Designing a nanobody against a DUF6129 domain-containing protein

The target, from Betaproteobacteria and possibly one domain of a longer protein: MISNDILGAVAAMVSEQGAGEAVVSTMRVRWPNLRFTYCSDDDMPPRLGPALTGPGFNLYLIANGDHCLALTKDPDVAIGVVVAEVVED

The starting nanobody: QVQLAETGGGLVQPGGARTLSCAASESVSDINRLGWYRQAPGKPRELVAEIAAKGRTTYGDSLKGRFTISRDNAANTVNLQMNNLAPEDTALYYCNAKLLTYRGFISYWGQGTQVTVSS

A model of the two together, with the target as the first chain:
């Protein structure tokens, strides 16, 4: 349920406004039926890569999980996006 | 829900070494952050060491160099190697796991293991 158009719009917002809680709050207003969260890319399990990579950030798709986020590559089951900031040392 | 069980605490002489181990009920490679905190009597709980899913480590102030955190995927543990222990390291050491939700991180805590450094 997350189209390439939505994913592209999310990526554009992060590129324009920077990765962080502020841009994620704006996304929640724009798509109130989707879920958004922000974290460091270092926190993402390495087994499943991002759905989209951008300058200084990665986007991951979320499916419904039990208590915690379940990552997916399938946009048809996706209910949200993780905005993961890539932090340089 | 993640269950955490600490082992390795006990009495240690000054200058000694000790390894704490934390077994998790979930795969440690799937937990977003794993770490160790400690609390001495009358002091706030403080971060000792934390390891992120991709391996970045963070240490509490002035603890880097004496303490080393590692994840052992085969044993499904997160470990804290403590070297050159001093009386000020006496504390209850807690394992912590952080899992990401759409509302941010939630924490799971172990019951803690006591480390006591005395001559």
């Amino acid at each position: 349920m997350i189209s390439n158009d939505i994913l592209g719009a999310v990526a554009a917002m992060v590129s324009e406004q920077g990765a962080g809680e502020a841009v994620v709050s704006t996304m929640r207003v724009r798509w109130p039926n989707l879920r958004f969260t922000y974290c460091s890319d270092d926190d993402m399990p390495p087994r499943l890569g991002p759905a989209l990579t951008g300058p200084g950030f990665n986007l991951y798709l979320i499916a419904n999980g039990d208590h915690c986020l379940a990552l997916t590559k399938d946009p048809d089951v996706a209910i949200g996006v993780v905005v993961a900031e890539v932090v340089e040392d | 829900q993640v269950q955490l069980a600490e082992t390795g605490g006990g009495l240690v002489q000054p200058g000694g070494a000790r390894t704490l181990s934390c077994a998790a009920s979930e795969s440690v490679s799937d937990i977003n952050r794993l770490g160790w905190y400690r609390q001495a009597p009358g002091k706030p709980r403080e971060l000792v060491a934390e390891i992120a899913a991709k391996g970045r480590t963070t240490y509490g102030d002035s603890l880097k160099g004496r303490f080393t955190i590692s994840r052992d995927n085969a044993a499904n543990t997160v470990n804290l190697q403590m070297n050159n222990l001093a009386p000020e390291d006496t504390a209850l050491y807690y394992c912590n796991a952080k899992l990401l939700t759409y509302r941010g991180f939630i924490s799971y805590w172990g019951q803690g293991t006591q480390v006591t450094v005395s001559s």

The site on the target includes an acidic helical stretch, Asp41 to Asp43, strand residues such as Arg35, Thr37 and Cys39, and the loop carrying Cys68 and Leu69. All three of the nanobody's binding loops, or CDRs, reach it. Numbering runs sequentially along each chain and follows no antibody scheme.

All structures here are computed, so every effect on binding is a prediction, not a measurement. Each candidate adds mutations to the running best, initially the starting nanobody, and is compared with it.

1. What happens with Asp30Tyr/Phe105Lys, in CDR1 and CDR3? The candidate ranks far lower. Asp30 originally forms a salt bridge with target Arg47, and Phe105 rests against target Cys39 and Asp43. The mutant has no reliable modeled pose, so losing either the charge pair or the aromatic ring could be responsible.

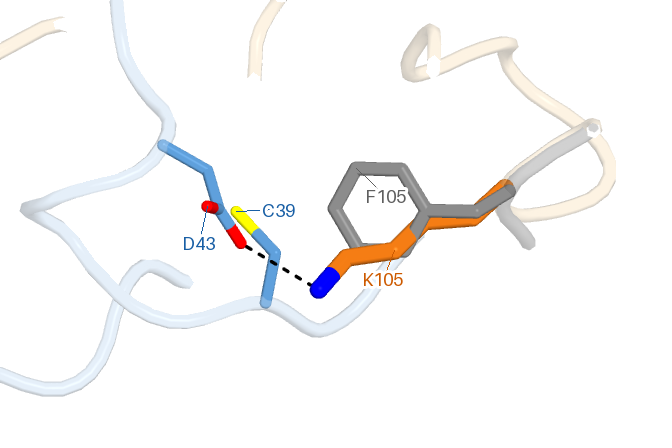
Phe105Lys near target Cys39 and Asp43, with the old side chain gray, the new one orange and target residues blue. Dashes in these pictures mark polar contacts in a single prediction; only those that persist from model to model count as bonds in the text.

2. How does Arg33Asp/Leu100Phe, also in CDR1 and CDR3, fare? It is predicted to bind much worse, and its placement is uncertain. Arg33 pairs with target Asp43, which an aspartate would probably repel. Leu100 nestles among target Thr37, Cys39, Leu69 and Val82, where a rigid ring may not fit.

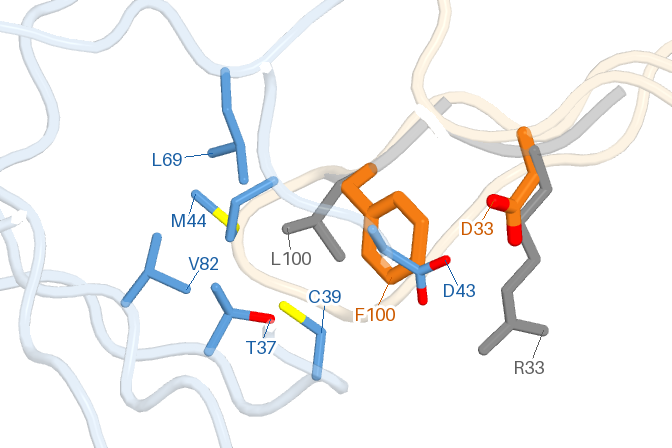
Arg33Asp/Leu100Phe with target Thr37, Cys39, Asp43, Leu69 and Val82.

3. What if the pair is Arg56Leu/Leu100Phe? This too ranks far lower, with no dependable pose. In CDR2, Arg56 forms salt bridges with target Asp42 and Asp89, which leucine cannot do. Because Phe100 again arrives with another mutation, its own effect remains unknown.

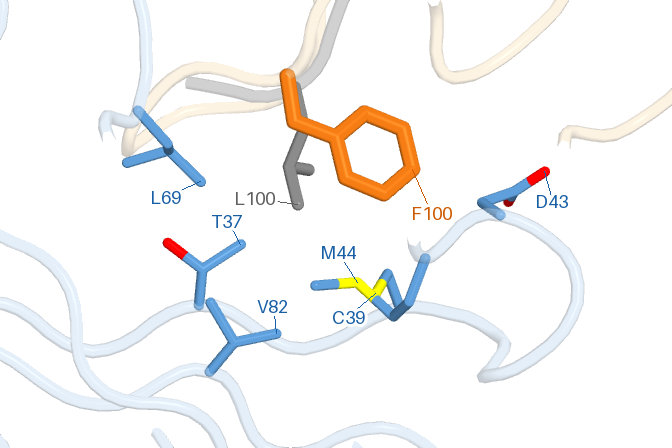
Leu100Phe among target Thr37, Cys39, Leu69 and Val82.

4. What does Ala53His/Lys54Thr do in CDR2? It is predicted to be very harmful. Both original residues make backbone hydrogen bonds with target Asp42, and Lys54 also pairs with target Asp41, lies against Met44 and hydrogen-bonds to Tyr60. No trustworthy pose emerges, but threonine lacks lysine's reach and charge, and histidine may crowd the close backbone approach.

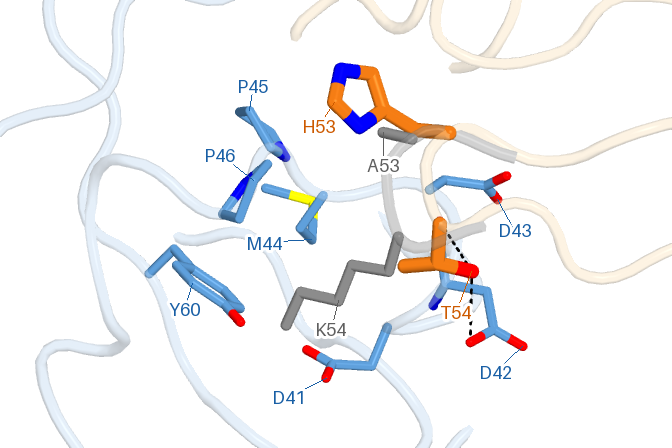
Ala53His/Lys54Thr near target Asp41, Asp42, Asp43, Met44 and Tyr60.

5. How does Leu100Arg perform alone? It ranks lower. Arginine keeps the backbone hydrogen bond and side-chain contact with target Leu69, and adds hydrogen bonds to target Thr37 and the Tyr38 backbone. However, the packing against Thr37, Cys39 and Val82 disappears, and binder Phe105 loses its contacts too. New polar bonds apparently cannot replace a nonpolar fit here.

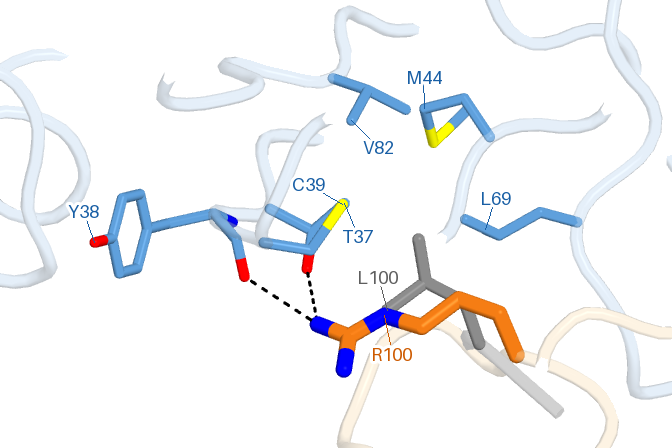
Leu100Arg with target Thr37, Tyr38, Cys39, Leu69 and Val82.

6. What comes of Thr101Ser/Phe105Val in CDR3? The candidate is predicted to bind worse. Ser101 preserves the backbone hydrogen bond to target Thr37, but Val105 makes no lasting contact where phenylalanine reached target Cys39 and Asp43. Binder Lys54 also loses target Tyr60, and binder Leu100 slips off target Thr37. Valine's shorter reach is a plausible cause, though serine may contribute.

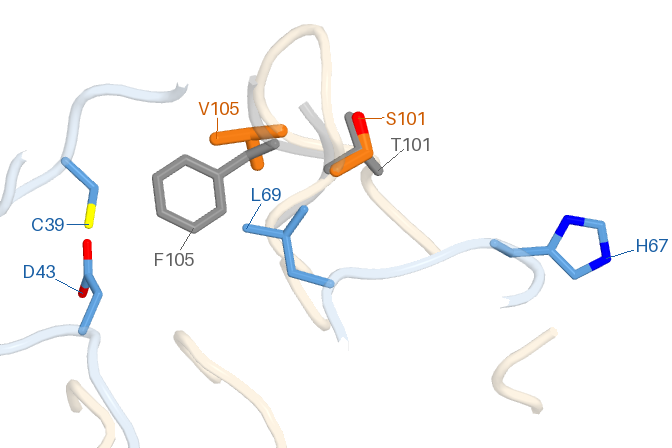
Thr101Ser/Phe105Val near target Cys39, Asp43, His67 and Leu69.

7. What is the effect of Arg56His? The mutation is predicted to be harmful. Histidine still touches target Asp42, but the salt bridges to Asp42 and Asp89 are gone, as is the hydrogen bond to the target's Val87 backbone. This acidic corner seems to need a long, positive side chain, and histidine is shorter and mostly neutral.

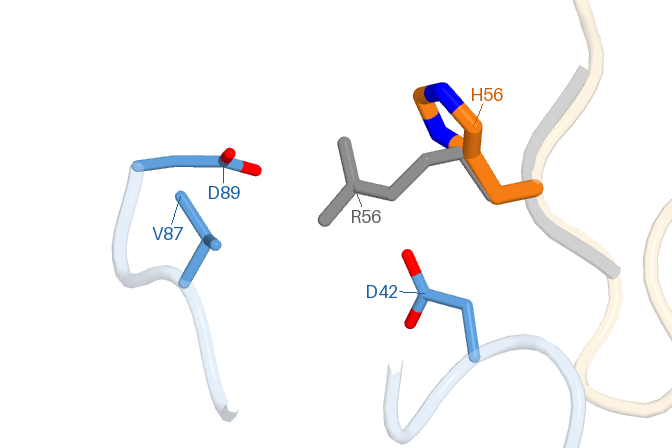
Arg56His beside target Asp42, Val87 and Asp89.

8. Where does Arg33Tyr/Gly104Asn land? It ranks far below the running best and cannot be placed on the target with confidence. Tyrosine gives up the salt bridge between Arg33 and target Asp43. Gly104, in CDR3, only grazes target Thr37, but its flexibility might help shape the loop, so either mutation could matter.

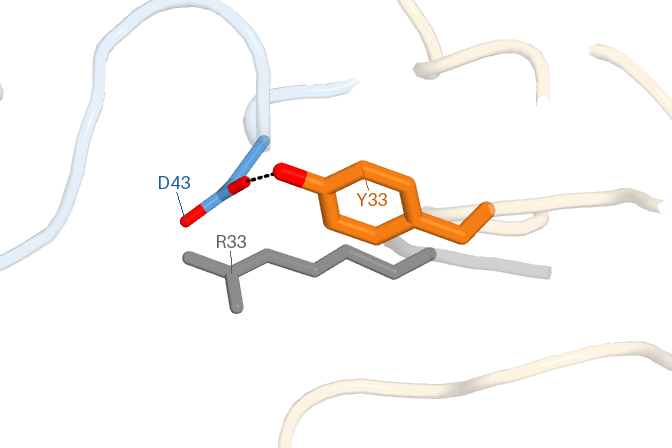
Arg33Tyr beside target Asp43.

9. How does Arg33Lys/Tyr102Asp compare? It is predicted to bind better and becomes the running best. Lys33 stays against target Asp43, though without arginine's salt bridge in this model. In CDR3, Tyr102 lay against target Arg35 and Leu69. Asp102 gives up Leu69 but forms a salt bridge with Arg35 and a backbone hydrogen bond to target Arg28. An acid plausibly suits these basic neighbors, although this candidate cannot separate the two mutations.

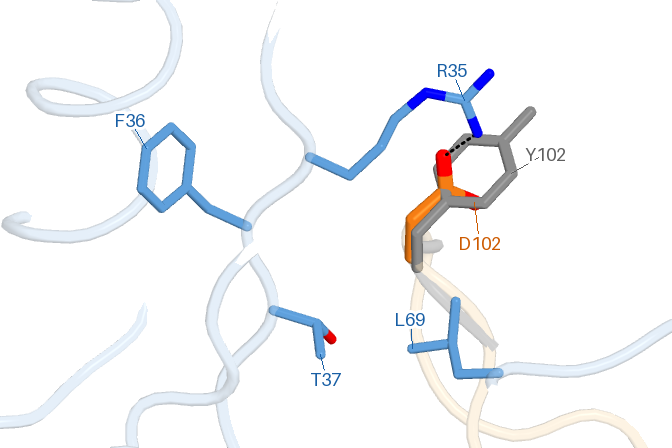
Tyr102Asp with target Arg35, Phe36, Thr37 and Leu69.

10. What follows from Lys33Asn/Leu100Gln? Predicted binding is much worse. Asn33 only brushes target Asp43. Gln100 still meets target Thr37 and Cys39 but loses Val82 and Leu69, including the backbone hydrogen bond. Binder residues 56, 101 and 102 also lose hydrogen bonds. Removing a positive charge and putting a polar group in a nonpolar patch may both be costly.

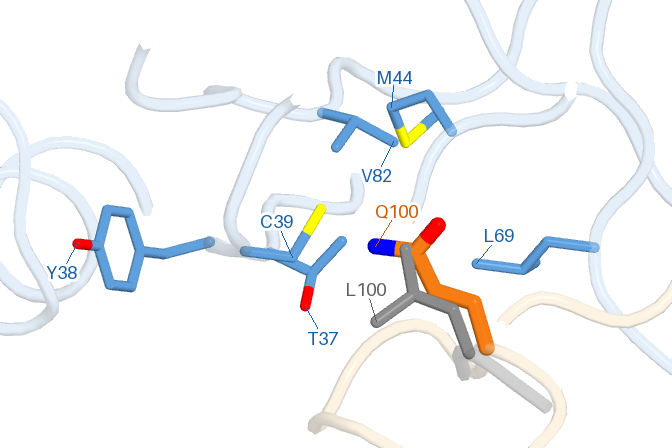
Leu100Gln among target Thr37, Cys39, Leu69 and Val82.

11. What about Ala53Thr by itself? It ranks much lower. Threonine contacts target Asp43 and Met44, but alanine's backbone hydrogen bond with target Asp42 is lost. Binder Lys54 lets go of target Met44 and Tyr60, and binder Asp102 of target Arg28. As may be true of histidine, the larger side chain seems to disturb the seating of CDR2.

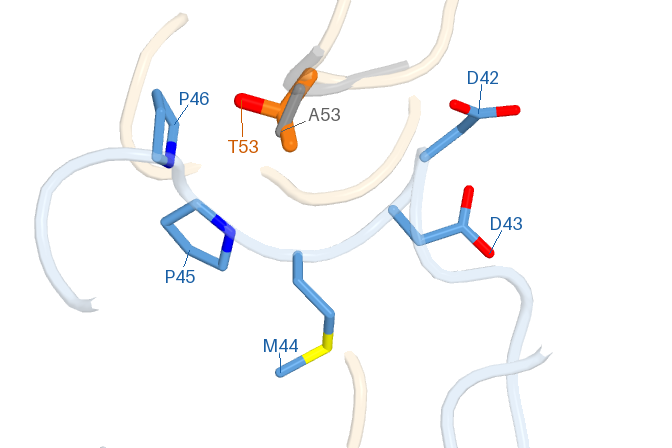
Ala53Thr near target Asp42, Asp43 and Met44.

12. How does Lys33Tyr fare? On its own, it is predicted to be very harmful. Lysine lay against target Asp43, whereas the tyrosine mutant finds no convincing pose. Together with the aspartate and asparagine candidates, this suggests that position 33 needs a flexible, positive side chain facing that acid.

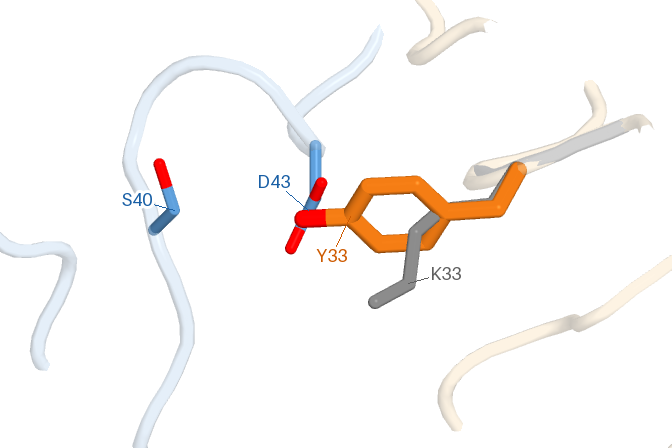
Lys33Tyr, overlaid on the earlier design's pose, near target Ser40 and Asp43.

13. What does Ala52Asn/Thr101Tyr, in CDR2 and CDR3, bring? The candidate ranks far lower. Asn52 keeps alanine's contact with target Asp42, hydrogen-bonds to its backbone and reaches target Asp43. Tyr101 meets target Cys68 but loses the backbone hydrogen bond to target Thr37. Binder Lys54 trades its target Tyr60 bond and Met44 packing for bonds to the target backbone, and binder Arg56 no longer lies against Asp42. The added bulk may displace both loops, but the contacts do not single out a cause.

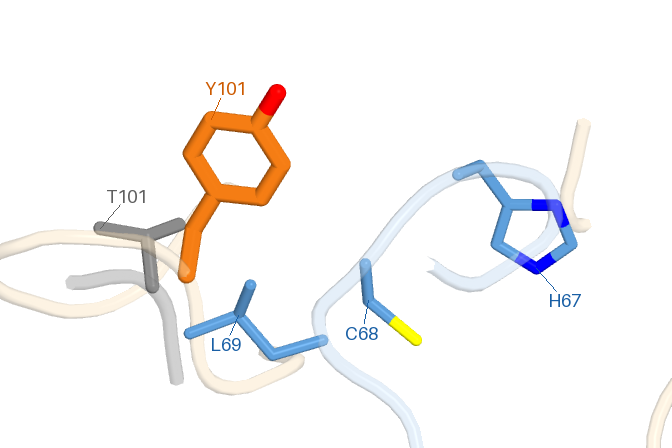
Thr101Tyr beside target His67, Cys68 and Leu69.

14. What happens with Thr101Ile? It is predicted to be helpful and joins Lys33 and Asp102 in the running best. Isoleucine retains the backbone hydrogen bond to target Thr37 and adds contact with target Cys68. Binder Asp102 gains a backbone hydrogen bond to Thr37, though its packing on target Arg35 lapses, as does that of binder Phe105 on target Cys39. Branched like threonine but nonpolar, isoleucine probably reaches Cys68 without upsetting the backbone as tyrosine may have.

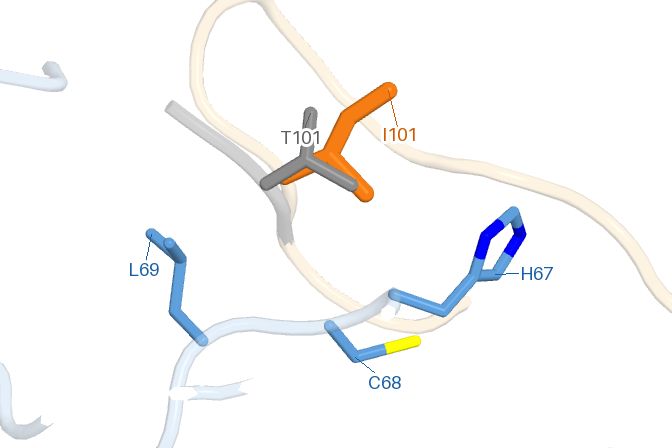
Thr101Ile beside target His67, Cys68 and Leu69.

15. What if Asp102Tyr restores the original residue? This candidate is predicted to bind worse. Tyrosine leans on target Arg35 but forfeits the salt bridge and the backbone hydrogen bonds to target Arg28 and Thr37. Binder Arg103 no longer sits near the like charge of target Arg28, yet that relief appears insufficient. This single mutation supports a benefit from Asp102 itself.

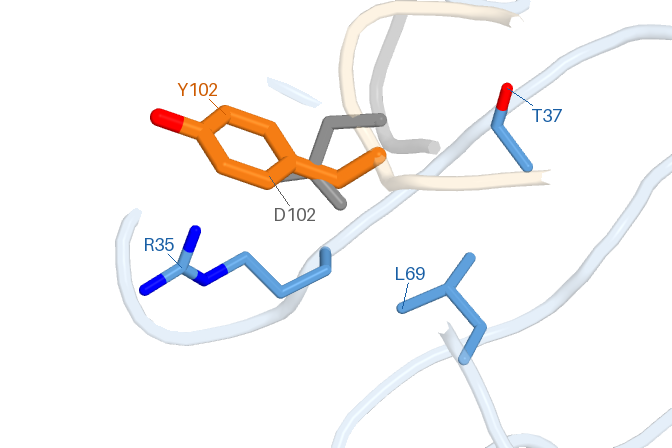
Asp102Tyr with target Arg35, Thr37 and Leu69.

16. How does Phe105Ile/Ile106Val in CDR3 turn out? It ranks much lower. Ile105 scarcely reaches target Asp43, where phenylalanine rested, and neither residue at 106 holds a target contact. Some packing appears elsewhere, but binder Lys33 comes off target Asp43, and binder Lys54 and Asp102 lose hydrogen bonds to target Tyr60 and Arg28. The ring may support its neighbors, although an indirect effect of Val106 is also possible.

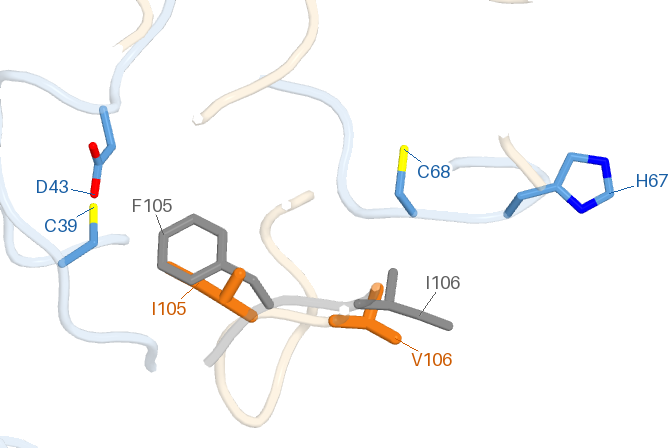
Phe105Ile/Ile106Val near target Cys39, Asp43, His67 and Cys68.

The best design overall is candidate 14, carrying Arg33Lys/Thr101Ile/Tyr102Asp. It is predicted to bind better than the starting nanobody, and its interface is modeled with confidence. In that model Lys33 does form a salt bridge with target Asp43, though lysine is never tested against arginine alone.

Its sequence: QVQLAETGGGLVQPGGARTLSCAASESVSDINKLGWYRQAPGKPRELVAEIAAKGRTTYGDSLKGRFTISRDNAANTVNLQMNNLAPEDTALYYCNAKLLIDRGFISYWGQGTQVTVSS

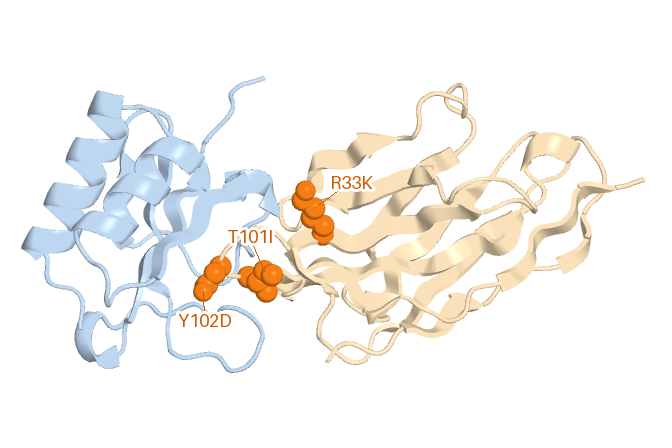
The final complex, with the target pale blue, the binder pale orange and side chains that differ from the start as orange spheres.

The predictions favor a binder that matches the target's charges locally. Long, positive side chains at binder positions 33, 54 and 56 face target Asp43, Asp41 and the Asp42/Asp89 pair, respectively. Aspartate at binder position 102 suits target Arg35, and binder Asp30 pairs with target Arg47, although its contribution is not isolated.

They also favor medium-sized nonpolar side chains in CDR3: Leu100 among target Thr37, Cys39, Leu69 and Val82, and Ile101 against target Cys68, each keeping its backbone hydrogen bond. Alanine at binder position 53 lets CDR2 approach the target's Asp42 backbone. Ala52 and Phe105 look worth keeping, though they are changed only alongside other mutations.

The changes to avoid, on these predictions, are removing the positive charges that face the acidic stretch, making position 100 polar or charged, enlarging position 53, and adding side-chain contacts at the expense of existing backbone hydrogen bonds.